Designing a minibinder for a Variovorax CdiI immunity protein

The target was a CdiI family contact-dependent growth inhibition immunity protein from an unclassified Variovorax.

Target sequence: MIVDPVHEKWASAFFNGDFFLVEAKSGYRSCVSDAERYQCQMAAGATDEELGQAVVEALTQSRFVTPENSEEFDRLFDPARIAASYAAWVASLLEKYQYKNKNSLFKKMLLCNVSMVADEIKISPTIHKKLELWGREKGDGIQDSFVAIDSPVEKIGQTLRAAFSRCEQ

Starting binder sequence: MDYEELFEELDDMLDNGDLDEDKLEELIEEAAEIGGGYWLKDFVEETGNYEAIAALLEDYLYKEAEKEQ

Predicted complex (target, then binder):
């Protein structure tokens, strides 16, 4: 008895002390990074306006892809494409910021999950569980933040920055 | 468990943010015991991208549950 998911848009926001990265995610029930869509990297000194603009653009470019569009859906969820895109993404960050290895890149990385349903943005801080795994735990007490998509971009950015301060390691 | 039950369990974990690698690997093992998804084990070992692994598992379970209906 599986019902259709509600229409949703997604993004991920990362911060490791050296840079911010905001990227669009696309999907249907679950989502994956969308290498054909928005990604923005910003210096650690990024303003609330810059962060908020990146969130809005990533959500704007997020795709809700139904299984009826089987060619696009199958391309988005192709394991070989996902693996190659992730490896390229990691390799590009290691090169750009001159990290020695994945441990240096990800050791202090924070992640906030961003989603939008019906013009309300949810920003969810995460717990850094393993080098490349972020999530939540039942009873962790971490509060999600909500902000309307039509809010001033600096308010959206402020909300994201506050959410990063609630991420745990 | 059948594919629909596994799908609903994974979906619940994702909605609650309760995913960890041990639970993810258990779901992959259970899916493999029903009849498929062995390639997900190899993918886990090769990538380190747990978000993508969870998404691929959910897509796989959804498609298999659809076939049962």
């Amino acid at each position: 008895m599986i019902v259709d998911p509600v229409h949703e848009k997604w993004a991920s926001a990362f911060f490791n002390g050296d840079f911010f990265l905001v990227e669009a995610k696309s999907g249907y029930r679950s989502c994956v990074s969308d290498a054909e869509r928005y990604q923005c990297q910003m210096a650690a000194g990024a303003t609330d306006e810059e962060l908020g603009q990146a969130v809005v653009e990533a959500l704007t470019q997020s795709r809700f892809v139904t299984p009826e569009n089987s060619e696009e859906f199958d391309r988005l969820f192709d394991p070989a494409r996902i693996a190659a895109s992730y490896a390229a993404w990691v390799a590009s960050l290691l090169e750009k910021y001159q990290y020695k290895n994945k441990n240096s890149l990800f050791k202090k990385m924070l992640l906030c999950n961003v989603s939008m349903v019906a013009d309300e943005i949810k920003i969810s801080p995460t717990i850094h569980k393993k080098l490349e795994l972020w999530g939540r735990e039942k009873g962790d007490g971490i509060q999600d933040s909500f902000v309307a998509i039509d809010s001033p971009v600096e308010k959206i950015g402020q909300t994201l920055r506050a959410a990063f301060s609630r991420c745990e390691q | 468990m059948d594919y629909e039950e596994l799908f609903e369990e994974l979906d619940d974990m994702l909605d609650n943010g309760d995913l960890d690698e041990d639970k993810l690997e258990e779901l992959i093992e259970e899916a493999a015991e029903i009849g498929g998804g062995y390639w997900l084990k190899d993918f886990v070992e090769e990538t380190g991208n747990y978000e993508a692994i969870a998404a691929l598992l959910e897509d796989y379970l959804y498609k298999e549950a659809e076939k049962e209906q």

All the structures and binding effects described here were predicted by computation, and none was measured.

1. The first candidate carried A55T, in the binder's fourth helix, and was disfavored by the calculation relative to the starting design. The alanine had only grazed the target's S30, C31, V32 and F77. Threonine adds a hydroxyl and a methyl group close to the backbone, but with it the binder could not be placed reliably on the target, so there were no new contacts to explain the loss. Alanine stayed.

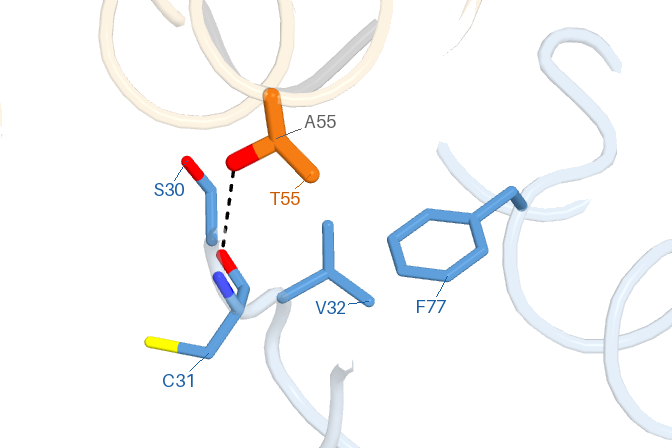
The binder's A55T edit, with the old side chain in gray, the new one in orange, and target residues S30, C31, V32 and F77 in blue. The close-ups each come from a single predicted structure, whose polar contacts are dashed; the text goes by what most predictions agree on, which may be fewer bonds.

2. The edits L19I, A52V and E58K came together, and the result was expected to be a weaker binder. The binder's L19, in the loop after the first helix, had hydrogen bonded through its backbone to target K129. In the fourth helix, A52 had lightly touched target I82, and E58 had hydrogen bonded to target S30. No dependable binding arrangement emerged. The charge reversal or either newly beta-branched side chain could have been responsible, and all three edits were dropped.

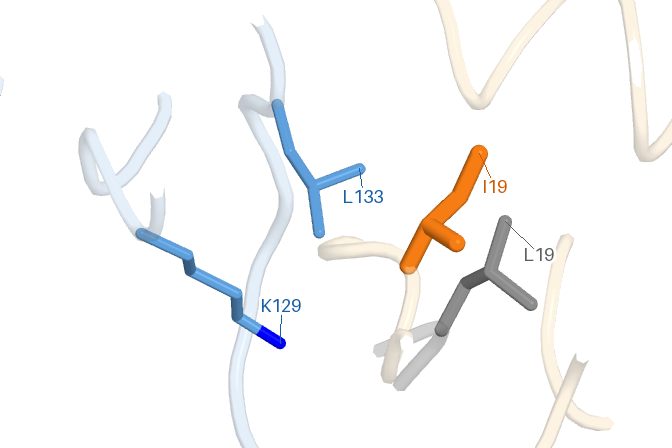
L19I near target K129 and L133, with the candidate laid onto the earlier design's pose.

3. G17D, in the loop between the binder's first two helices, left predicted binding about the same. The glycine had made a backbone-to-backbone hydrogen bond with target R136. Aspartate preserved that bond and also rested against the arginine, but the extra contact brought no clear benefit, so glycine was retained.

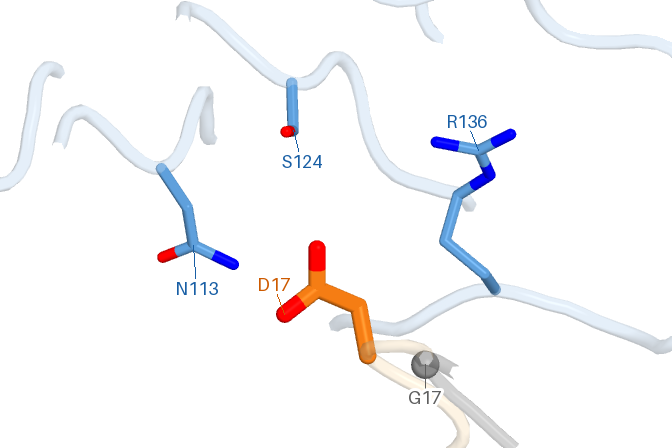
G17D with target residues N113, S124 and R136.

4. The calculation disfavored G17L, a different edit at the same loop position. Where glycine had supported the backbone bond to target R136, leucine left the binder's placement uncertain. A bulky, oily side chain may suit this polar spot less well than glycine or aspartate, though no reliable contacts were available to confirm that. The starting sequence remained the best design so far.

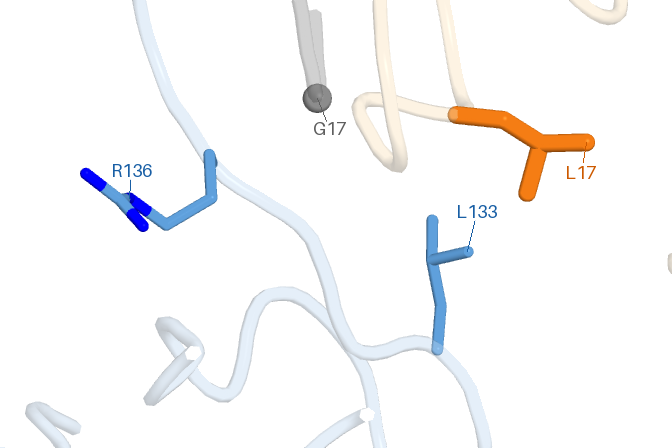
G17L near target L133 and R136, with the candidate superimposed on the earlier design's pose.

5. With D18E, one position further along the loop, the candidate was expected to be a much stronger binder. The aspartate had made only glancing contact with the target's K129, R136, E137 and K138. Glutamate carries the same charge on a side chain one carbon longer, and it lay against target K138, suggesting that the extra reach helped it meet the positively charged lysine. Elsewhere, binder E51 settled against target K25, and binder A55 against target F77. D18E was carried forward.

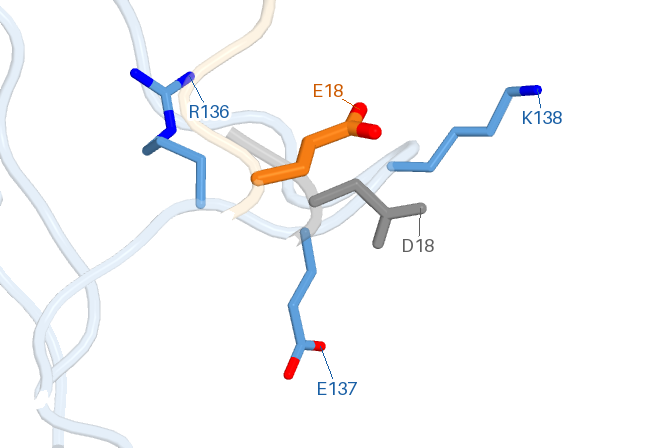
D18E with target residues R136, E137 and K138.

6. E51W, in the fourth helix, was strongly disfavored compared with the best design so far. The binder's glutamate had rested against target K25 and formed a salt bridge with it. Tryptophan removed the negative charge and introduced a large ring system, and the complex could no longer be modelled with confidence. Loss of the charge pair was a plausible cause, perhaps compounded by crowding. The edit was discarded.

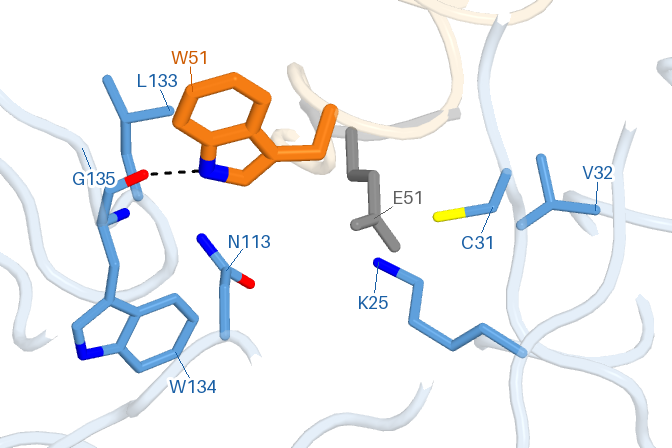
E51W among target residues including K25, C31, V32, L133 and W134.

7. Next door in the same helix, Y50W was favored by the calculation. Both the old tyrosine and the new tryptophan leaned on target L133, and the binder's L19 now made contact with that leucine too. The broader ring may have helped complete a small hydrophobic cluster around it, drawing on both the binder's helix and its loop. Y50W joined D18E in the best design so far.

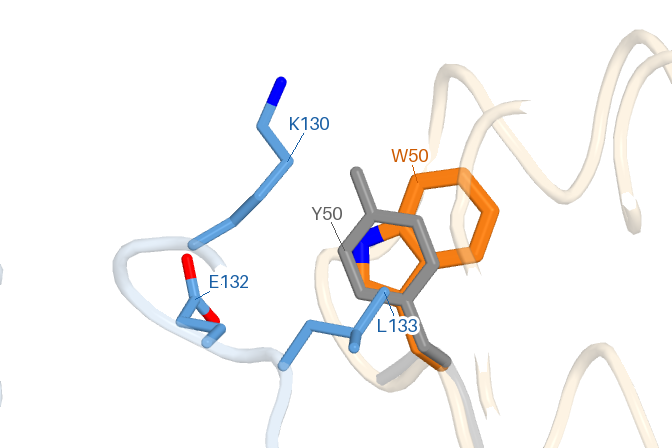
Y50W with target residues K130, E132 and L133.

8. A candidate with E58Q, also in the fourth helix, was expected to bind about as well as the best design so far. The glutamate had lain along target R29 and hydrogen bonded to target S30. Glutamine kept both interactions and added a hydrogen bond to the serine's backbone. The position therefore seemed not to require a negative charge, but the added bond gave no net advantage, and glutamate stayed.

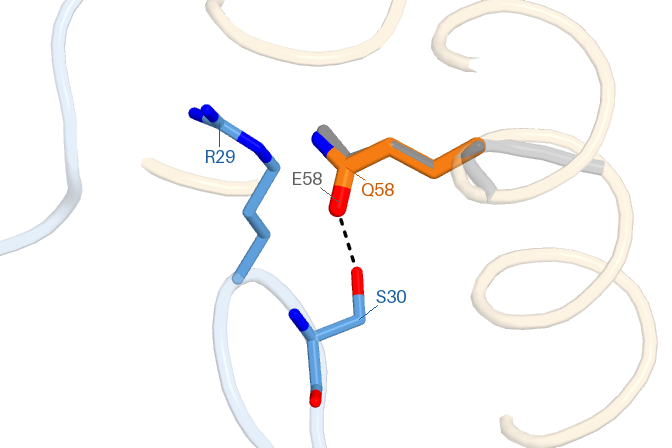
E58Q beside target R29 and S30.

9. G48D, in the loop leading into the fourth helix, produced what was expected to be a stronger binder. Glycine had scarcely reached the target's Y86 and E132. Aspartate formed a salt bridge with target K102 and pressed against target E132, which also brought like charges close together. The attraction to the lysine and the added contact apparently outweighed that repulsion. The edit was kept alongside D18E and Y50W.

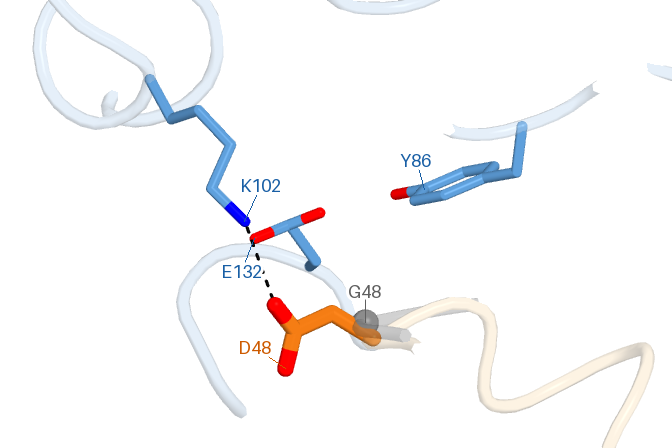
G48D with target residues Y86, K102 and E132.

10. A55T was tried again on this updated design, and the calculation neither favored nor disfavored it. In place of alanine's faint contacts, threonine fitted against the target's S30, C31, V32 and F77 and hydrogen bonded to the backbone of C31. Meanwhile, binder F43 lost its contact with target A83, possibly offsetting the gain. The edit was not kept, but its different showing from the first candidate indicated that its effect depended on the rest of the binder.

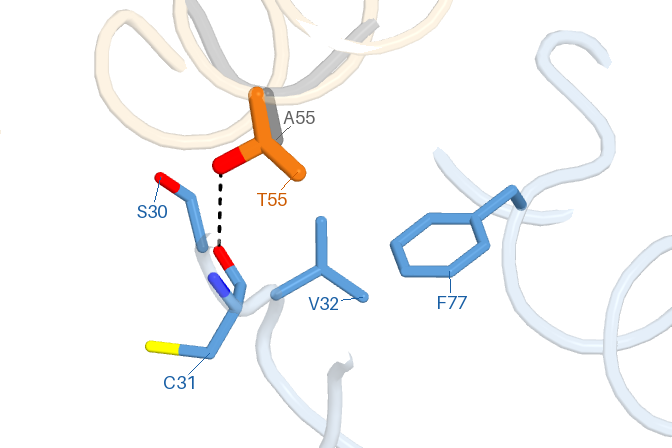
A55T beside target residues S30, C31, V32 and F77.

11. The E51V candidate was expected to be a much weaker binder. Valine could not reproduce the glutamate's salt bridge from the fourth helix to target K25, and no trustworthy placement was found. A small hydrophobic residue had now fared as poorly here as a large one, which pointed to the missing acidic group more than to size. Glutamate was retained.

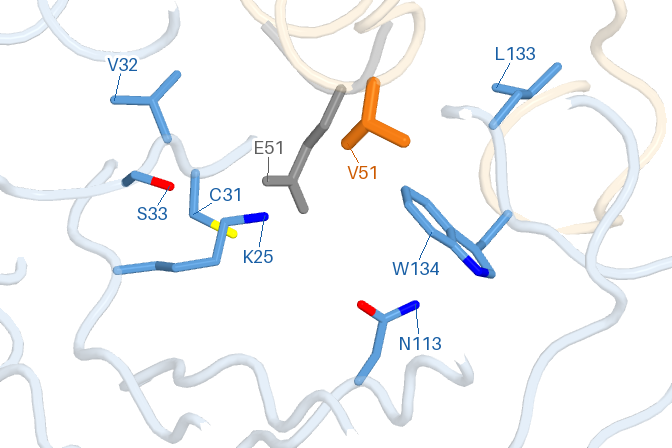
E51V among target residues including K25, V32, S33, N113 and W134.

12. Y62W, toward the end of the fourth helix, made little difference to predicted binding. Tyrosine had sat against the target's I2 and R29, and tryptophan held those contacts while extending to target Y28 and P67. The contacts alone did not explain why covering more surface failed to help. Tyrosine stayed in the best design so far.

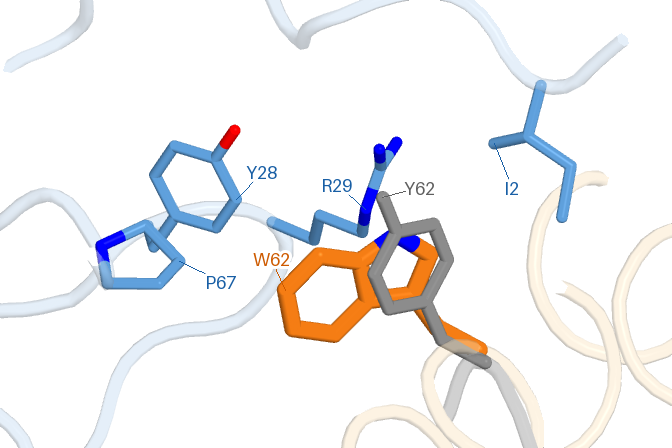
Y62W with target residues I2, Y28, R29 and P67.

13. The calculation strongly disfavored N49V, in the loop just before the fourth helix. The binder's asparagine had rested on target Y86, whereas the valine candidate had no reliable bound structure. Short polar side chains such as asparagine and aspartate often cap the start of a helix by hydrogen bonding to its backbone. Valine cannot do this, so the edit may have disturbed the binder's own local shape. It was dropped.

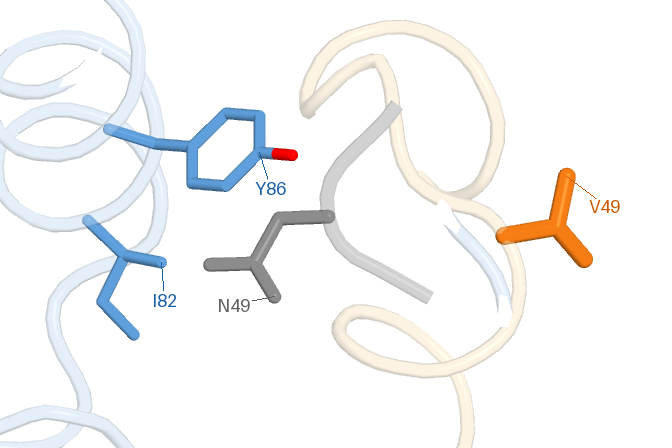
N49V near target I82 and Y86, with the candidate overlaid on the earlier design's pose.

14. With A55I in the fourth helix, the design was expected to be a far weaker binder. Isoleucine made fuller contact than alanine with the target's S30, V32 and F77, and binder E4 gained a hydrogen bond to the backbone of target M1. However, the salt bridges from binder E18 to target K138 and from binder D20 to target K129 disappeared, and binder E51 no longer nestled against target K25. Isoleucine is larger than threonine and has no hydroxyl to offer the target's backbone, so it may have nudged the binder out of position. Alanine was kept.

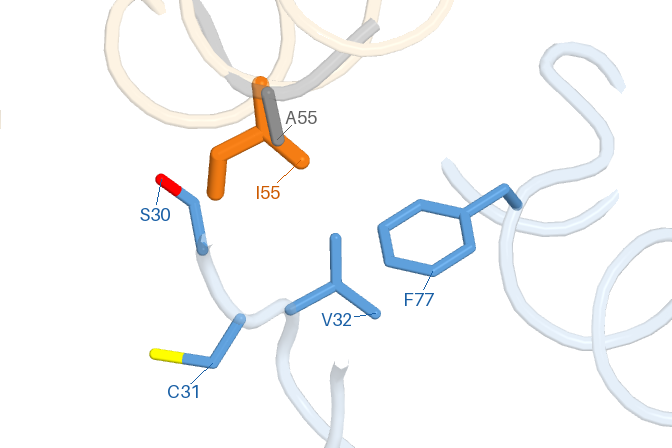
A55I with target residues S30, C31, V32 and F77.

15. E4I, in the first helix, came out roughly neutral in the calculation. In the best design so far, the glutamate only brushed target M1, and isoleucine found no lasting contact with the target at all. The binder's terminal Q69 did come to lie against target I2. Position 4 appeared to contribute little, and the edit was not carried forward.

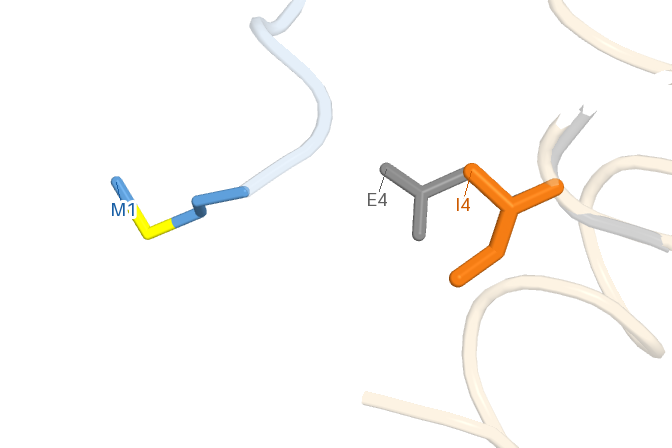
E4I near target M1.

16. F43D, in the third helix, was heavily disfavored by the calculation. The phenylalanine ring had covered the target's P79 and A83. Aspartate hardly reached P79, and the binder's W39 lost its own contact with that proline. A short, charged side chain was probably a poor match for this nonpolar patch, where it would have to shed water without gaining a partner. Phenylalanine stayed.

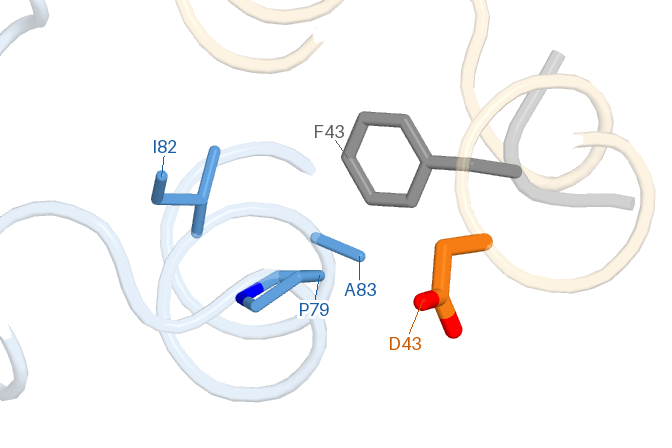
F43D with target residues P79, I82 and A83.

17. Combining N49D, A55T and D59V gave a candidate expected to be a stronger binder. In the binder's loop, D49 rested on target Y86 as asparagine had. In the fourth helix, T55 again replaced alanine's light touch with close contact to target S30, C31, V32 and F77, including the hydrogen bond to the C31 backbone. Binder V59 met both target F73 and F77, where aspartate had met only F73, and a nonpolar side chain plausibly suited those rings better. Elsewhere, binder E58 gained a hydrogen bond to the backbone of target S30, and binder Y62 reached target Y28 and P67, while binder E51 lost its close packing with target K25 but kept the salt bridge. A55T alone had been neutral on this background and the other edits were never tried separately, so none could be singled out for credit. All three were carried forward.

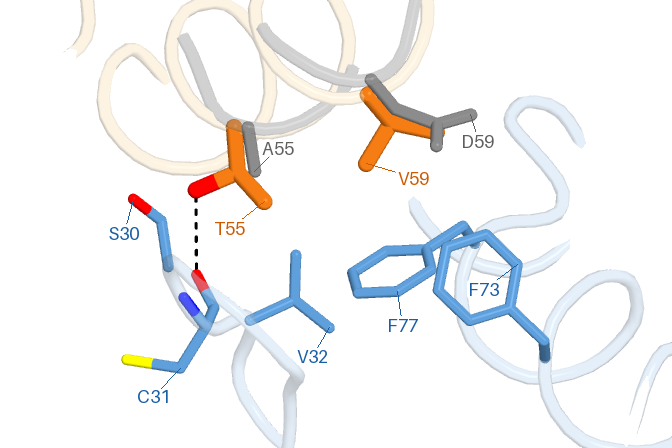
A55T and D59V with target residues S30, C31, V32, F73 and F77.

18. G17D was revisited on this background and was disfavored by the calculation. The loop kept its backbone bond to target R136, and aspartate added a hydrogen bond to target N113 and contact with target G135 and R136. Yet binder D20 lost its salt bridge to target K129, and binder Y62 slipped away from target Y28 and P67. Those losses may explain why an edit that had earlier been neutral now carried a cost. Glycine was retained.

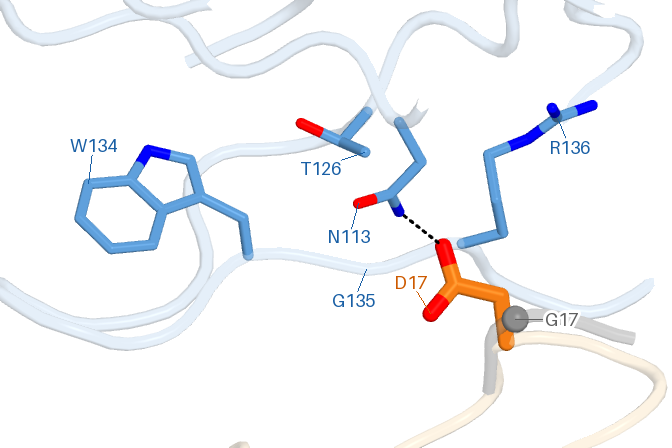
G17D with target residues N113, T126, W134, G135 and R136.

The best design overall was candidate 17, which carried D18E, G48D, N49D, Y50W, A55T and D59V. It was expected to be a much stronger binder than the starting design, and its interface was predicted with confidence.

Final binder sequence: MDYEELFEELDDMLDNGELDEDKLEELIEEAAEIGGGYWLKDFVEETDDWEAIATLLEVYLYKEAEKEQ

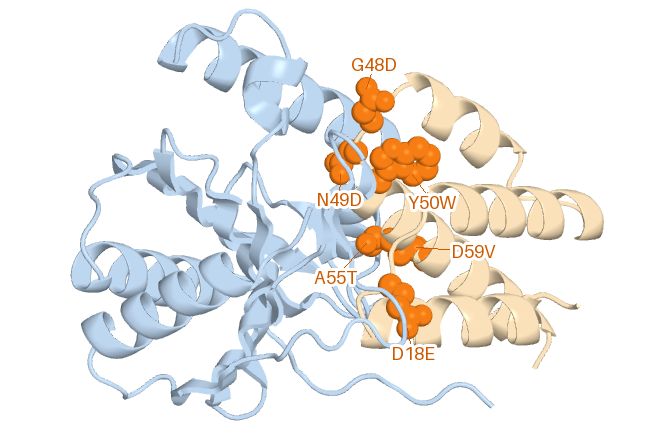
The whole final complex, with the target in pale blue, the binder in pale orange, and side chains that differ from the start as orange spheres.

Against this target, the predictions favored acidic binder side chains that could reach the target's lysines. Glutamate at 51, paired with target K25, tolerated neither replacement tried. Glutamate at 18 and aspartate at 48, facing target K138 and K102, each improved predicted binding. The binder's D20 and E21 also paired with target K129 and K130, though neither was edited.

The predictions also favored nonpolar cover for the target's hydrophobic patches: phenylalanine at binder position 43 over target P79 and A83, supported by binder W39 and L56, and tryptophan at 50 against target L133. Valine at 59, against target F73 and F77, was favored as part of a combination with threonine at 55 and aspartate at 49. Elsewhere in the binder, the favored designs had a short polar residue at 49, a small one at 55, a hydrogen bonding partner for target S30 at 58, and glycine at 17, whose backbone bonded to target R136.

The edits to avoid, according to the predictions, were hydrophobic replacements at binder positions 17, 49 and 51, an acid at 43, and the bulk of isoleucine at 55. Extra contacts at 17, 58 or 62 were not enough on their own to improve predicted binding, so each local gain had to be weighed against its effect on the rest of the interface.